The target is a DUF3764 domain-containing protein from Rhodospirillales.

Target sequence: MSLTAIITFEISNTYEEWEPGFYAAQPTARKAGIYDLAHGYDPENPNKCMVVVQAPSVEALQEFFNKNVEAVAASGHIIESTLISFYNV

Starting minibinder: SDALDLARLLERLDRNPGAGREIERVLRRHSADLADRFYDAVEQYRDYLRRASPASRRAIREAYYKDFAEIFGEVAEGDPEAARRIERIVEAQ

Predicted complex (target, then binder):
């Protein structure tokens, strides 16, 4: 089963400062069944970022995010700005 | 050494796709799950090193170093002979 999530958010730092924490989290995400499909930023508004993932369920992605919220925030991700949209693919 | 040289493993994976395939075959005879986990980790590691900015490369290596250590720790506990075979592949000329 395949579910695609599009996650948009703002960062309090630069993309170059945010990116290492994102990559560092990927082995843990993959073990939870969450795979990075694309990630980047708005070239006209570089503090606005996007991550697209494949996930086994809405619940699995939410649980991963909740369990890792401190590390996510520490990377510069502004938690309150997070918007997640889910799609079957 | 009793422990797999993970720095040498990362170097071999960077430069020699064949070593990764040989290791995967040894893992698959032991556990299809461990072989799949290794394959996925190697593919992700290689992709990220290719794409990442210089600032991210250390973080990627550190994260995947731990990931590989977990996989090979499980092999060493469950099948020490397989672990020794993998060590020889990593250390081979």
């Amino acid at each position: 089963m395949s579910l695609t999530a599009i996650i948009t958010f703002e960062i309090s730092n630069t993309y170059e400062e945010w990116e290492p924490g994102f990559y560092a989290a990927q082995p843990t995400a993959r073990k939870a069944g969450i795979y990075d499909l694309a990630h980047g930023y708005d070239p006209e508004n570089p503090n606005k970022c996007m991550v697209v993932v494949q996930a086994p369920s809405v619940e699995a992605l939410q649980e991963f995010f909740n369990k890792n919220v401190e590390a996510v925030a520490a990377s510069g991700h502004i938690i309150e700005s997070t918007l997640i949209s889910f799609y079957n693919v | 050494s009793d422990a797999l040289d993970l720095a040498r493993l990362l170097e071999r994976l960077d430069r020699n796709p064949g070593a990764g395939r040989e290791i995967e075959r040894v893992l698959r005879r032991h556990s299809a799950d461990l072989a799949d986990r290794f394959y996925d980790a190697v593919e992700q590691y290689r992709d990220y090193l290719r794409r990442a900015s210089p600032a991210s490369r250390r973080a990627i290596r550190e994260a995947y170093y731990k990931d590989f250590a977990e996989i090979f720790g499980e092999v060493a506990e469950g099948d020490p002979e397989a672990a020794r075979r993998i060590e020889r592949i990593v250390e081979a000329q």

All structures and binding outcomes here are computed predictions, with no experiment behind them.

Variant p.Ala32Pro, modelled against the target: no appreciable change in predicted affinity. Position 32, in binder helix 3, makes no stable contact with the target as either residue. Proline can disrupt a helix but seems tolerated here. The starting design remains the incumbent, the best design so far.

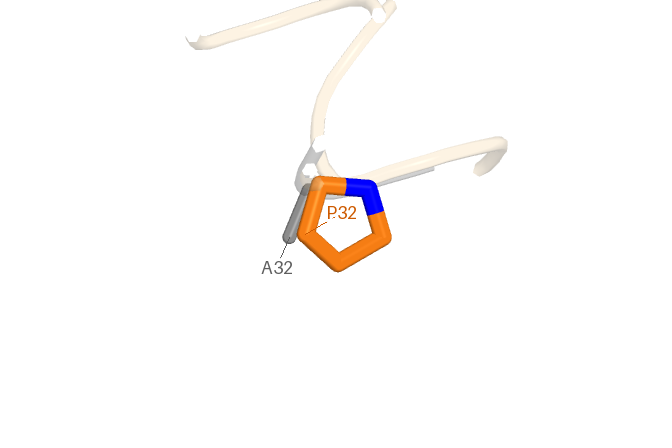
Close-up of p.Ala32Pro, with no target residue near enough to draw; close-ups show old side chains in gray, new ones in orange and target residues in blue. Throughout, dashed lines are the polar contacts of just the one model drawn; only those that persist from model to model count as bonds in the text.

Swap in p.Ala41Phe + p.Ala63Leu and the design ends up a far weaker predicted binder. In the incumbent, Ala41 of helix 3 grazes target Arg30, and Ala63 of helix 4 rests against target Ala24 and Pro27. The variant has no reliable bound model. Larger side chains may hold the surfaces apart, though either edit could be responsible. Neither is kept.

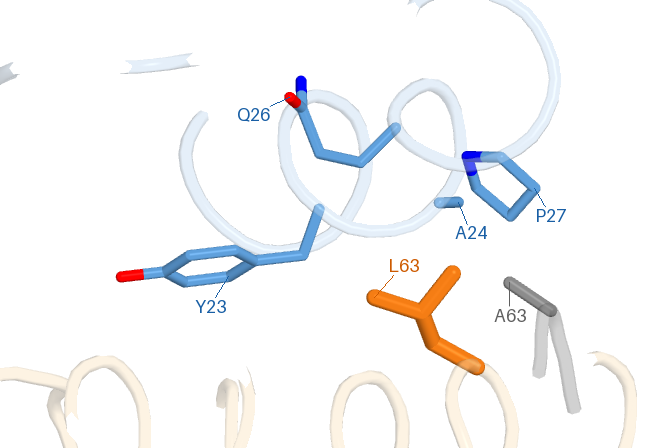
Close-up of p.Ala63Leu with target Tyr23, Ala24, Gln26 and Pro27.

Next comes p.Ser53Gly + p.Ala69Gly. It leaves predicted binding about where it was. Ser53, in the loop between binder helices 3 and 4, gives up its hydrogen bond to target Glu19, while position 69 in helix 4 has no lasting contact before or after. That bond looks dispensable. The incumbent stays.

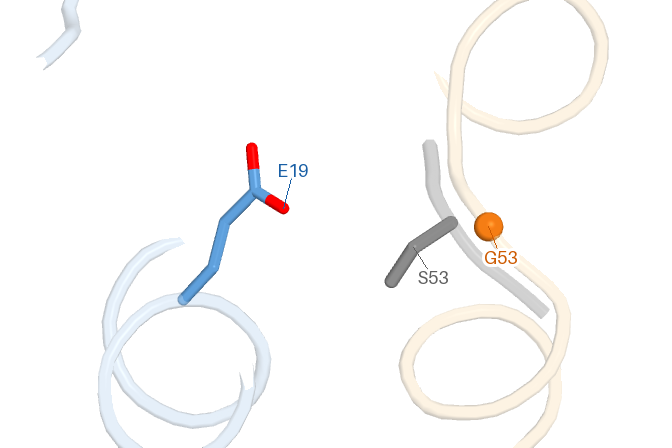
Close-up of p.Ser53Gly with target Glu19.

The edit p.Asp14Gln is worth a look, because it improves predicted binding. It removes a negative charge from binder helix 1, but neither side chain engages the target consistently, so the contacts do not explain the gain. This variant becomes the incumbent.

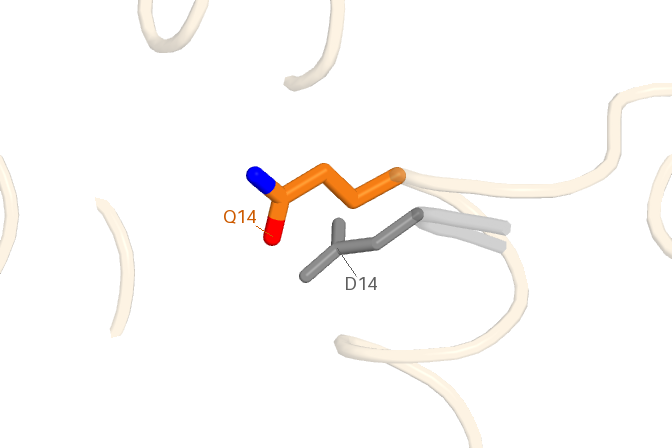
Close-up of p.Asp14Gln, with no target residue near enough to draw.

Variant p.Asp67Tyr, set against the target: a large loss in predicted affinity. Asp67 in binder helix 4 lies against target Pro27 and forms salt bridges with target Arg30 and Lys31. Tyrosine touches Pro27 and Lys31 but has no charge to pair. Binder Asp40 picks up a salt bridge to Arg30, apparently too little compensation. This basic patch seems to want an acid, and Asp67 stays.

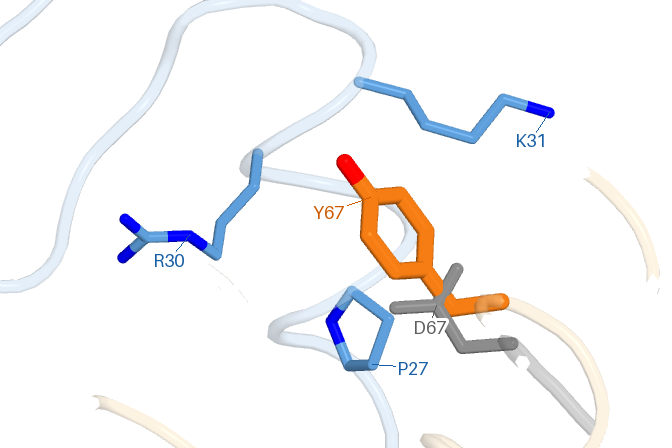
Close-up of p.Asp67Tyr with target Pro27, Arg30 and Lys31.

Put in p.Ala59Gly and the result is a much weaker binder in the model. The methyl group of Ala59, in helix 4, sits against target Pro20. Glycine loses that contact, and the hydrogen bonds from binder Ser53 and Ser56 to target Glu19 also vanish. Less nonpolar contact and a more flexible helix could both unseat this end of the interface. The edit is dropped.

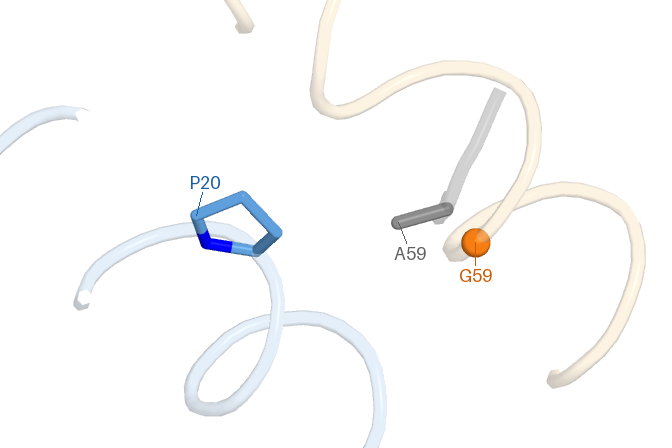
Close-up of p.Ala59Gly with target Pro20.

Consider p.Arg37Leu + p.Tyr64Asp. It badly hurts predicted binding. Arg37 of binder helix 3 only brushes target Arg30, whereas Tyr64 of helix 4 presses on target Pro27. No dependable complex emerges for the variant. Trading an aromatic ring for a charge beside the nonpolar proline is a plausible cause, but the edits are not separated. The incumbent holds.

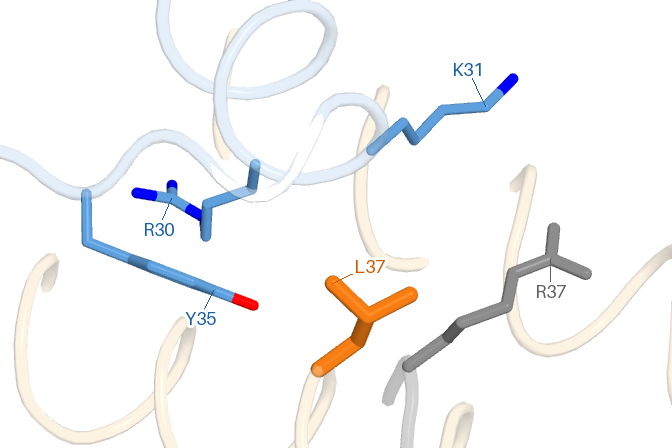
Close-up of p.Arg37Leu with target Arg30, Lys31 and Tyr35.

The pair p.Gln44Arg + p.Ala59Met merits a look, because it severely impairs predicted binding. Gln44 in binder helix 3 lies along target Arg30 and hydrogen-bonds to it, while binder Ala59 meets target Pro20. The variant's placement is too uncertain to read contacts from. Arginine could repel Arg30, and methionine could crowd Pro20. Both edits are discarded.

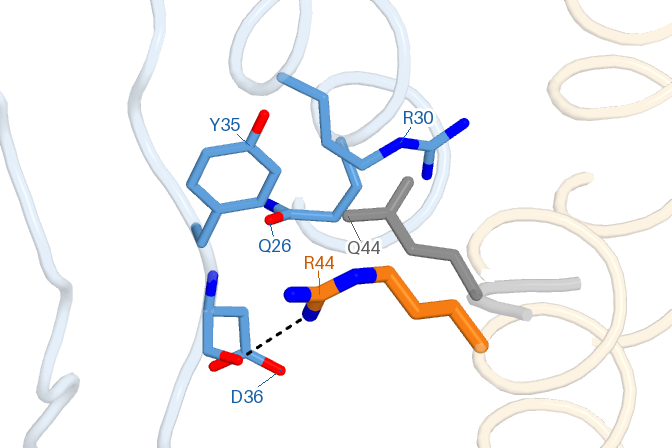
Close-up of p.Gln44Arg with target Gln26, Arg30, Tyr35 and Asp36.

Variant p.Arg12Leu + p.Asp47Ser, modelled against the target: a gain in predicted affinity. The edits remove charges from binder helices 1 and 3, respectively. Neither position holds a persistent target contact before or after, leaving the gain unexplained and the credit unassigned. Both join Gln14 in the new incumbent.

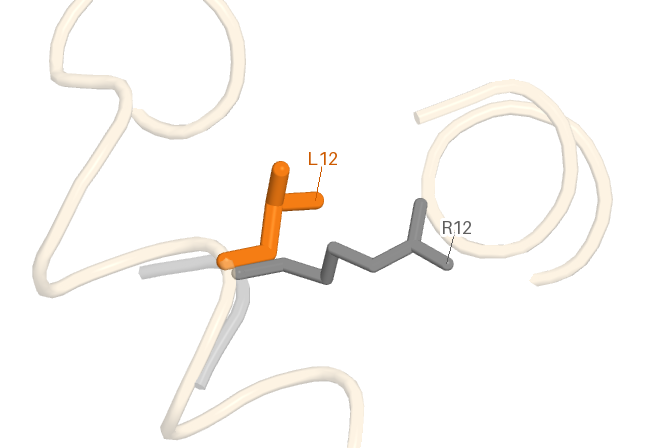
Close-up of p.Arg12Leu, with no target residue near enough to draw.

Swap in p.Ser56Ala + p.Ala63Tyr and the design is expected to bind far more weakly. Both sit in binder helix 4. Ala56 still touches target Tyr23 but lacks the hydroxyl that bonded to target Glu19, and binder Ser53 also lets go of Glu19. Tyr63 keeps contact with target Ala24 but loses Pro27. Both bulky replacements at 63 have accompanied large losses, suggesting limited room, though neither came alone. The incumbent stands.

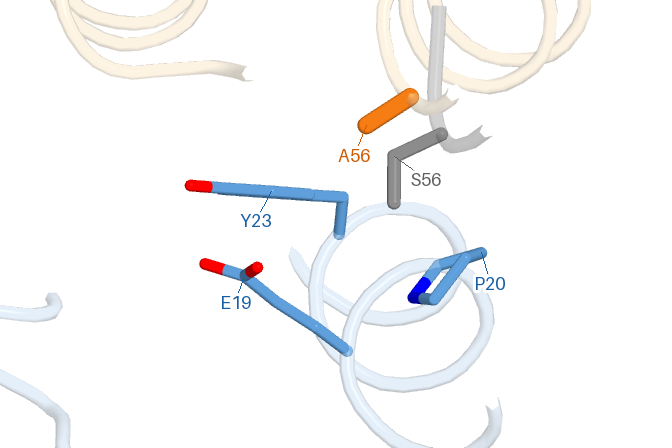
Close-up of p.Ser56Ala with target Glu19, Pro20 and Tyr23.

Now take p.Ala41Leu + p.Arg51Gln, both in binder helix 3. The pair greatly hurts predicted binding. Leu41 only skims target Arg30, as alanine did. Arg51 hydrogen-bonds to target His39 in the incumbent, but the shorter glutamine hardly reaches His39 or Tyr23. Binder Asp40 also loses its hydrogen bond to target Tyr35, and binder Asp67 its packing against target Pro27. Either edit may shift the fit, and neither is retained.

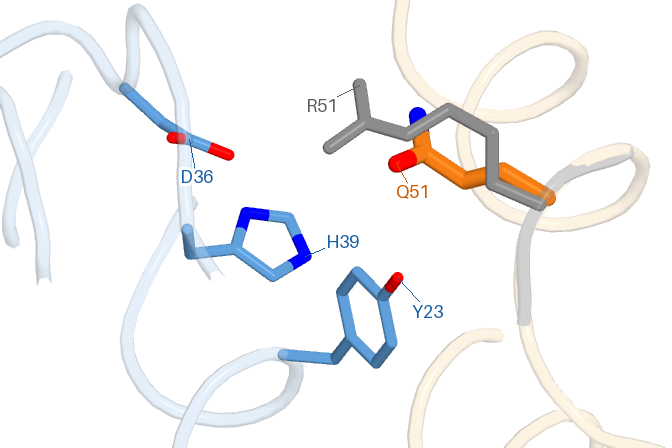
Close-up of p.Arg51Gln with target Tyr23, Asp36 and His39.

The combination p.Tyr48His + p.Asp67Glu deserves a look, because it impairs predicted binding. Tyr48 in binder helix 3 lies against target Tyr23, Gln26 and Asp36, and hydrogen-bonds to Asp36. Histidine keeps the bond but loses the packing on Asp36. Binder Glu67 retains target Pro27 and the salt bridge to Arg30, but not the one to Lys31.

Elsewhere, binder Gln44 moves its hydrogen bond from Arg30 to the Asp36 backbone, binder Arg51 pairs with Asp36, and binder Tyr64 bonds to Arg30. These new polar contacts apparently fail to repay the losses, and the incumbent stays.

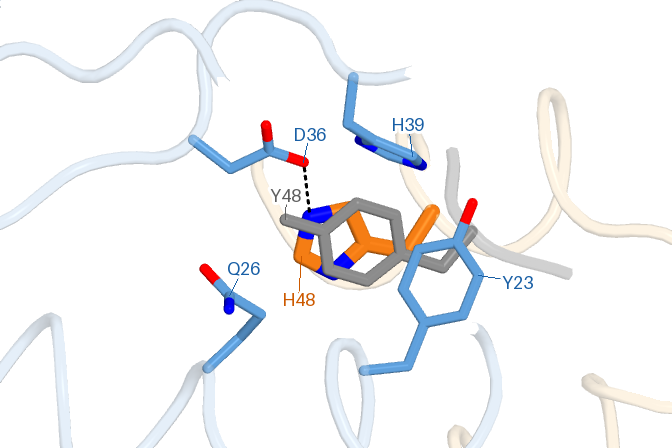
Close-up of p.Tyr48His with target Tyr23, Gln26, Asp36 and His39.

Variant p.Arg37Glu + p.Asp67Lys, set against the target: a steep loss in predicted affinity. Binder Glu37 gains packing and a salt bridge with target Lys31. Binder Lys67 still touches target Pro27, but gives up the aspartate's salt bridges and brings positive charge near Lys31. Hydrogen bonds from binder Asp40, Gln44 and Ser53 to target Tyr35, Arg30 and Glu19, respectively, disappear. The reversal at 67 is the likelier culprit, given the tyrosine result there. The pair is dropped.

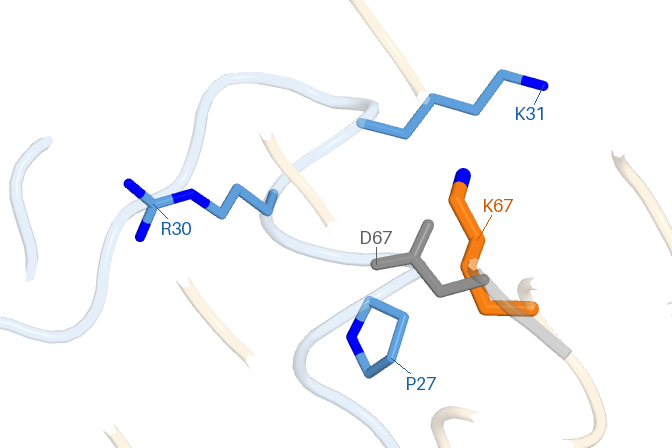
Close-up of p.Asp67Lys with target Pro27, Arg30 and Lys31.

Bring in p.Asp67Glu + p.Glu70Leu and the design becomes a far weaker predicted binder. In helix 4, Glu67 touches target Pro27 and Lys31, this time pairing with Lys31 but not Arg30. Leu70 forfeits the glutamate's salt bridge to Lys31. Binder Arg37 now sits near that like-charged lysine. Binder Asp40 gains packing against Arg30 but loses its bond to target Tyr35, and binder Ser53 loses Glu19. The basic patch probably needs the negative charge both ample and well placed. The incumbent is unchanged.

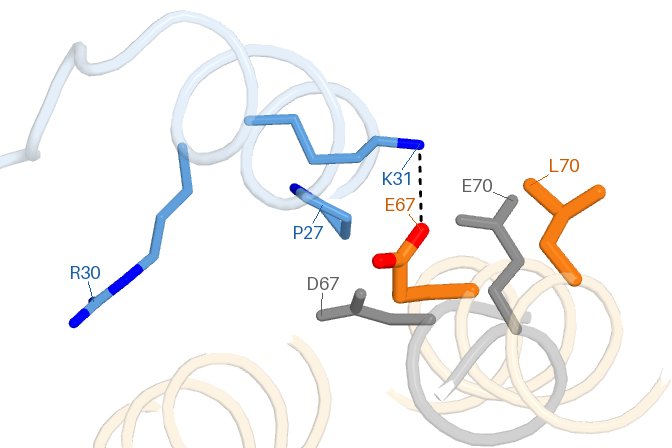
Close-up of p.Asp67Glu + p.Glu70Leu with target Pro27, Arg30 and Lys31.

Turn to p.Ala52Ser + p.Ala55His. It sharply reduces predicted binding. Binder Ala52, in the loop, rests on target Tyr23, which serine scarcely touches. Position 55 in helix 4 contacts target Glu16 as either residue, and binder Ser53 loses its bond to target Glu19. These modest changes do not readily explain so large a drop. Neither edit is kept.

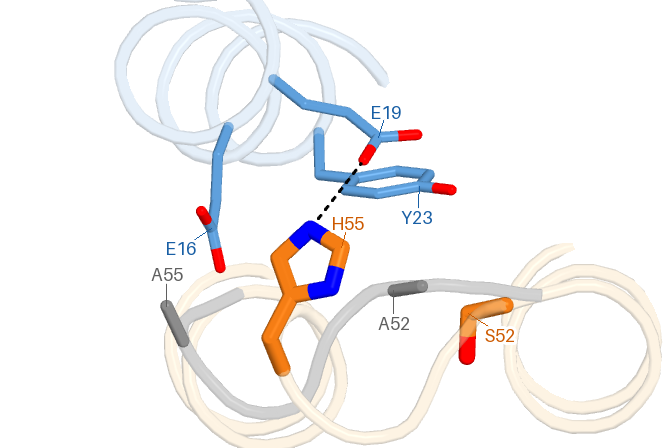
Close-up of p.Ala52Ser + p.Ala55His with target Glu16, Glu19 and Tyr23.

On its own, p.Tyr48His is worth a look, because it impairs predicted binding. Binder His48 again keeps target Tyr23, Gln26 and the hydrogen bond to Asp36, but loses packing against Asp36, while binder Arg51 gains a salt bridge to it. This edit thus costs something without Glu67, probably because the smaller ring fills the site less well. Tyr48 stays.

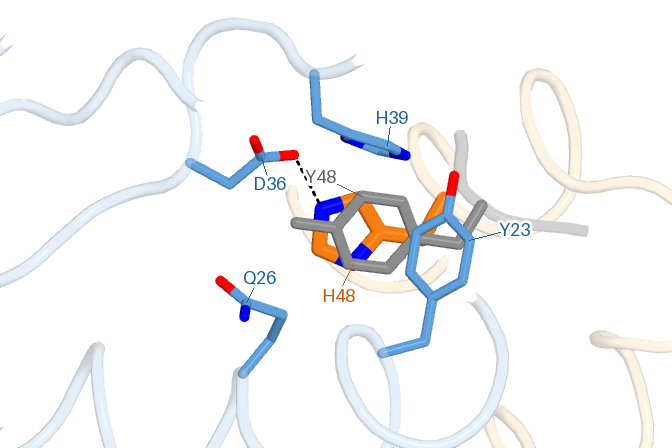
Close-up of p.Tyr48His with target Tyr23, Gln26, Asp36 and His39.

Variant p.Arg37Glu + p.Ser53Gly, modelled against the target: a gain in predicted affinity. Where binder Arg37 grazed a like charge, Glu37 forms salt bridges with target Arg30 and Lys31, now with binder Asp67 in place. Gly53 gives up the bond to target Glu19, and binder Ala52 leaves target Tyr23, while binder Arg51 adds packing and a backbone hydrogen bond with target His39. Since Gly53 was part of a neutral pair earlier, Glu37 is the likelier source, though it is never tested alone. Both edits enter the incumbent.

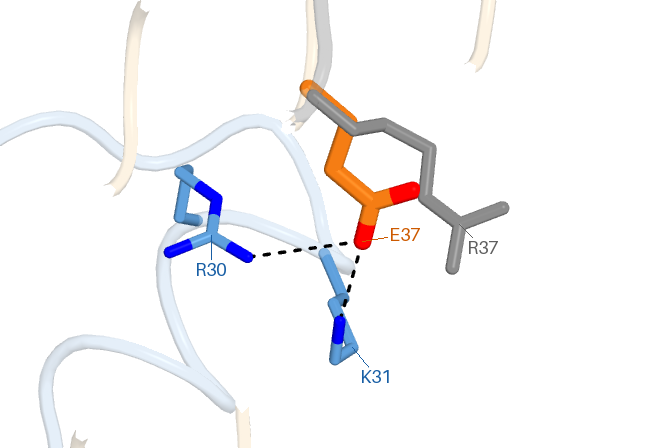
Close-up of p.Arg37Glu with target Arg30 and Lys31.

Swap in p.Tyr48Ser + p.Tyr64Met and the design ends up a much weaker predicted binder. Ser48 touches only target Tyr23, losing Gln26 and Asp36, and Met64 no longer holds target Pro27. Binder Ala41 settles against target Arg30, but binder Glu37 loses its salt bridges and Gln44 its packing on Arg30. The tyrosine rings may brace the surrounding polar contacts, though their shares cannot be separated. The incumbent remains.

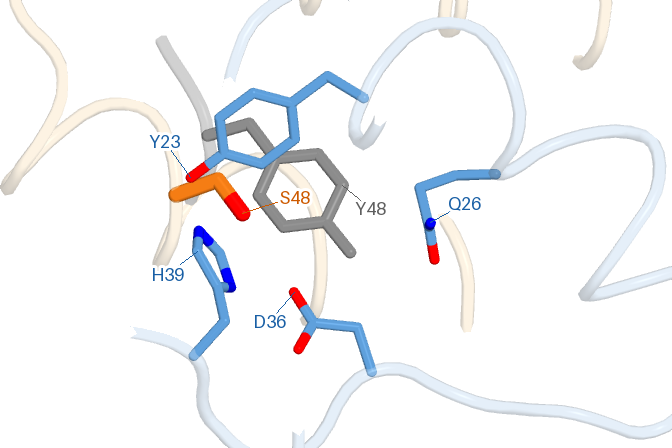
Close-up of p.Tyr48Ser with target Tyr23, Gln26, Asp36 and His39.

The best design overall carries p.Arg12Leu + p.Asp14Gln + p.Arg37Glu + p.Asp47Ser + p.Ser53Gly. It is predicted to bind far better than the start, with a confidently modelled interface.

Final sequence: SDALDLARLLELLQRNPGAGREIERVLRRHSADLADEFYDAVEQYRSYLRRAGPASRRAIREAYYKDFAEIFGEVAEGDPEAARRIERIVEAQ

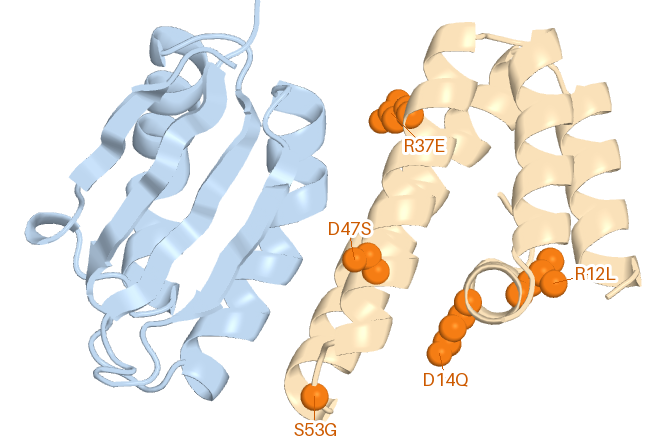
The whole final complex, with the target pale blue, the binder pale orange and the side chains that differ from the start as orange spheres.

For this target, the predictions favor an interface carried by binder helices 3 and 4. Target Arg30 and Lys31 are best met by acids at binder positions 37, 67 and 70, with aspartate at 67 and a neutral glutamine at 44. The target's helical face from Pro20 to Pro27 suits small alanines at binder 59 and 63, flanked by Ile60 against Tyr23 and Tyr64 against Pro27. Binder Tyr48 spans target Tyr23, Gln26 and Asp36, and does better than histidine. Hydrogen bonds from binder Asp40, Arg51 and Ser56 to target Tyr35, His39 and Glu19, respectively, complete the interface, while the one from Ser53 appears expendable.

The predictions disfavor glycine at binder 59, a smaller ring at 48 and loss of the acid at 67. On evidence from paired edits only, they also argue against bulk at 41, 59 or 63, removing the ring at 64 or the acid at 70, and adding positive charge opposite the target's basic patch.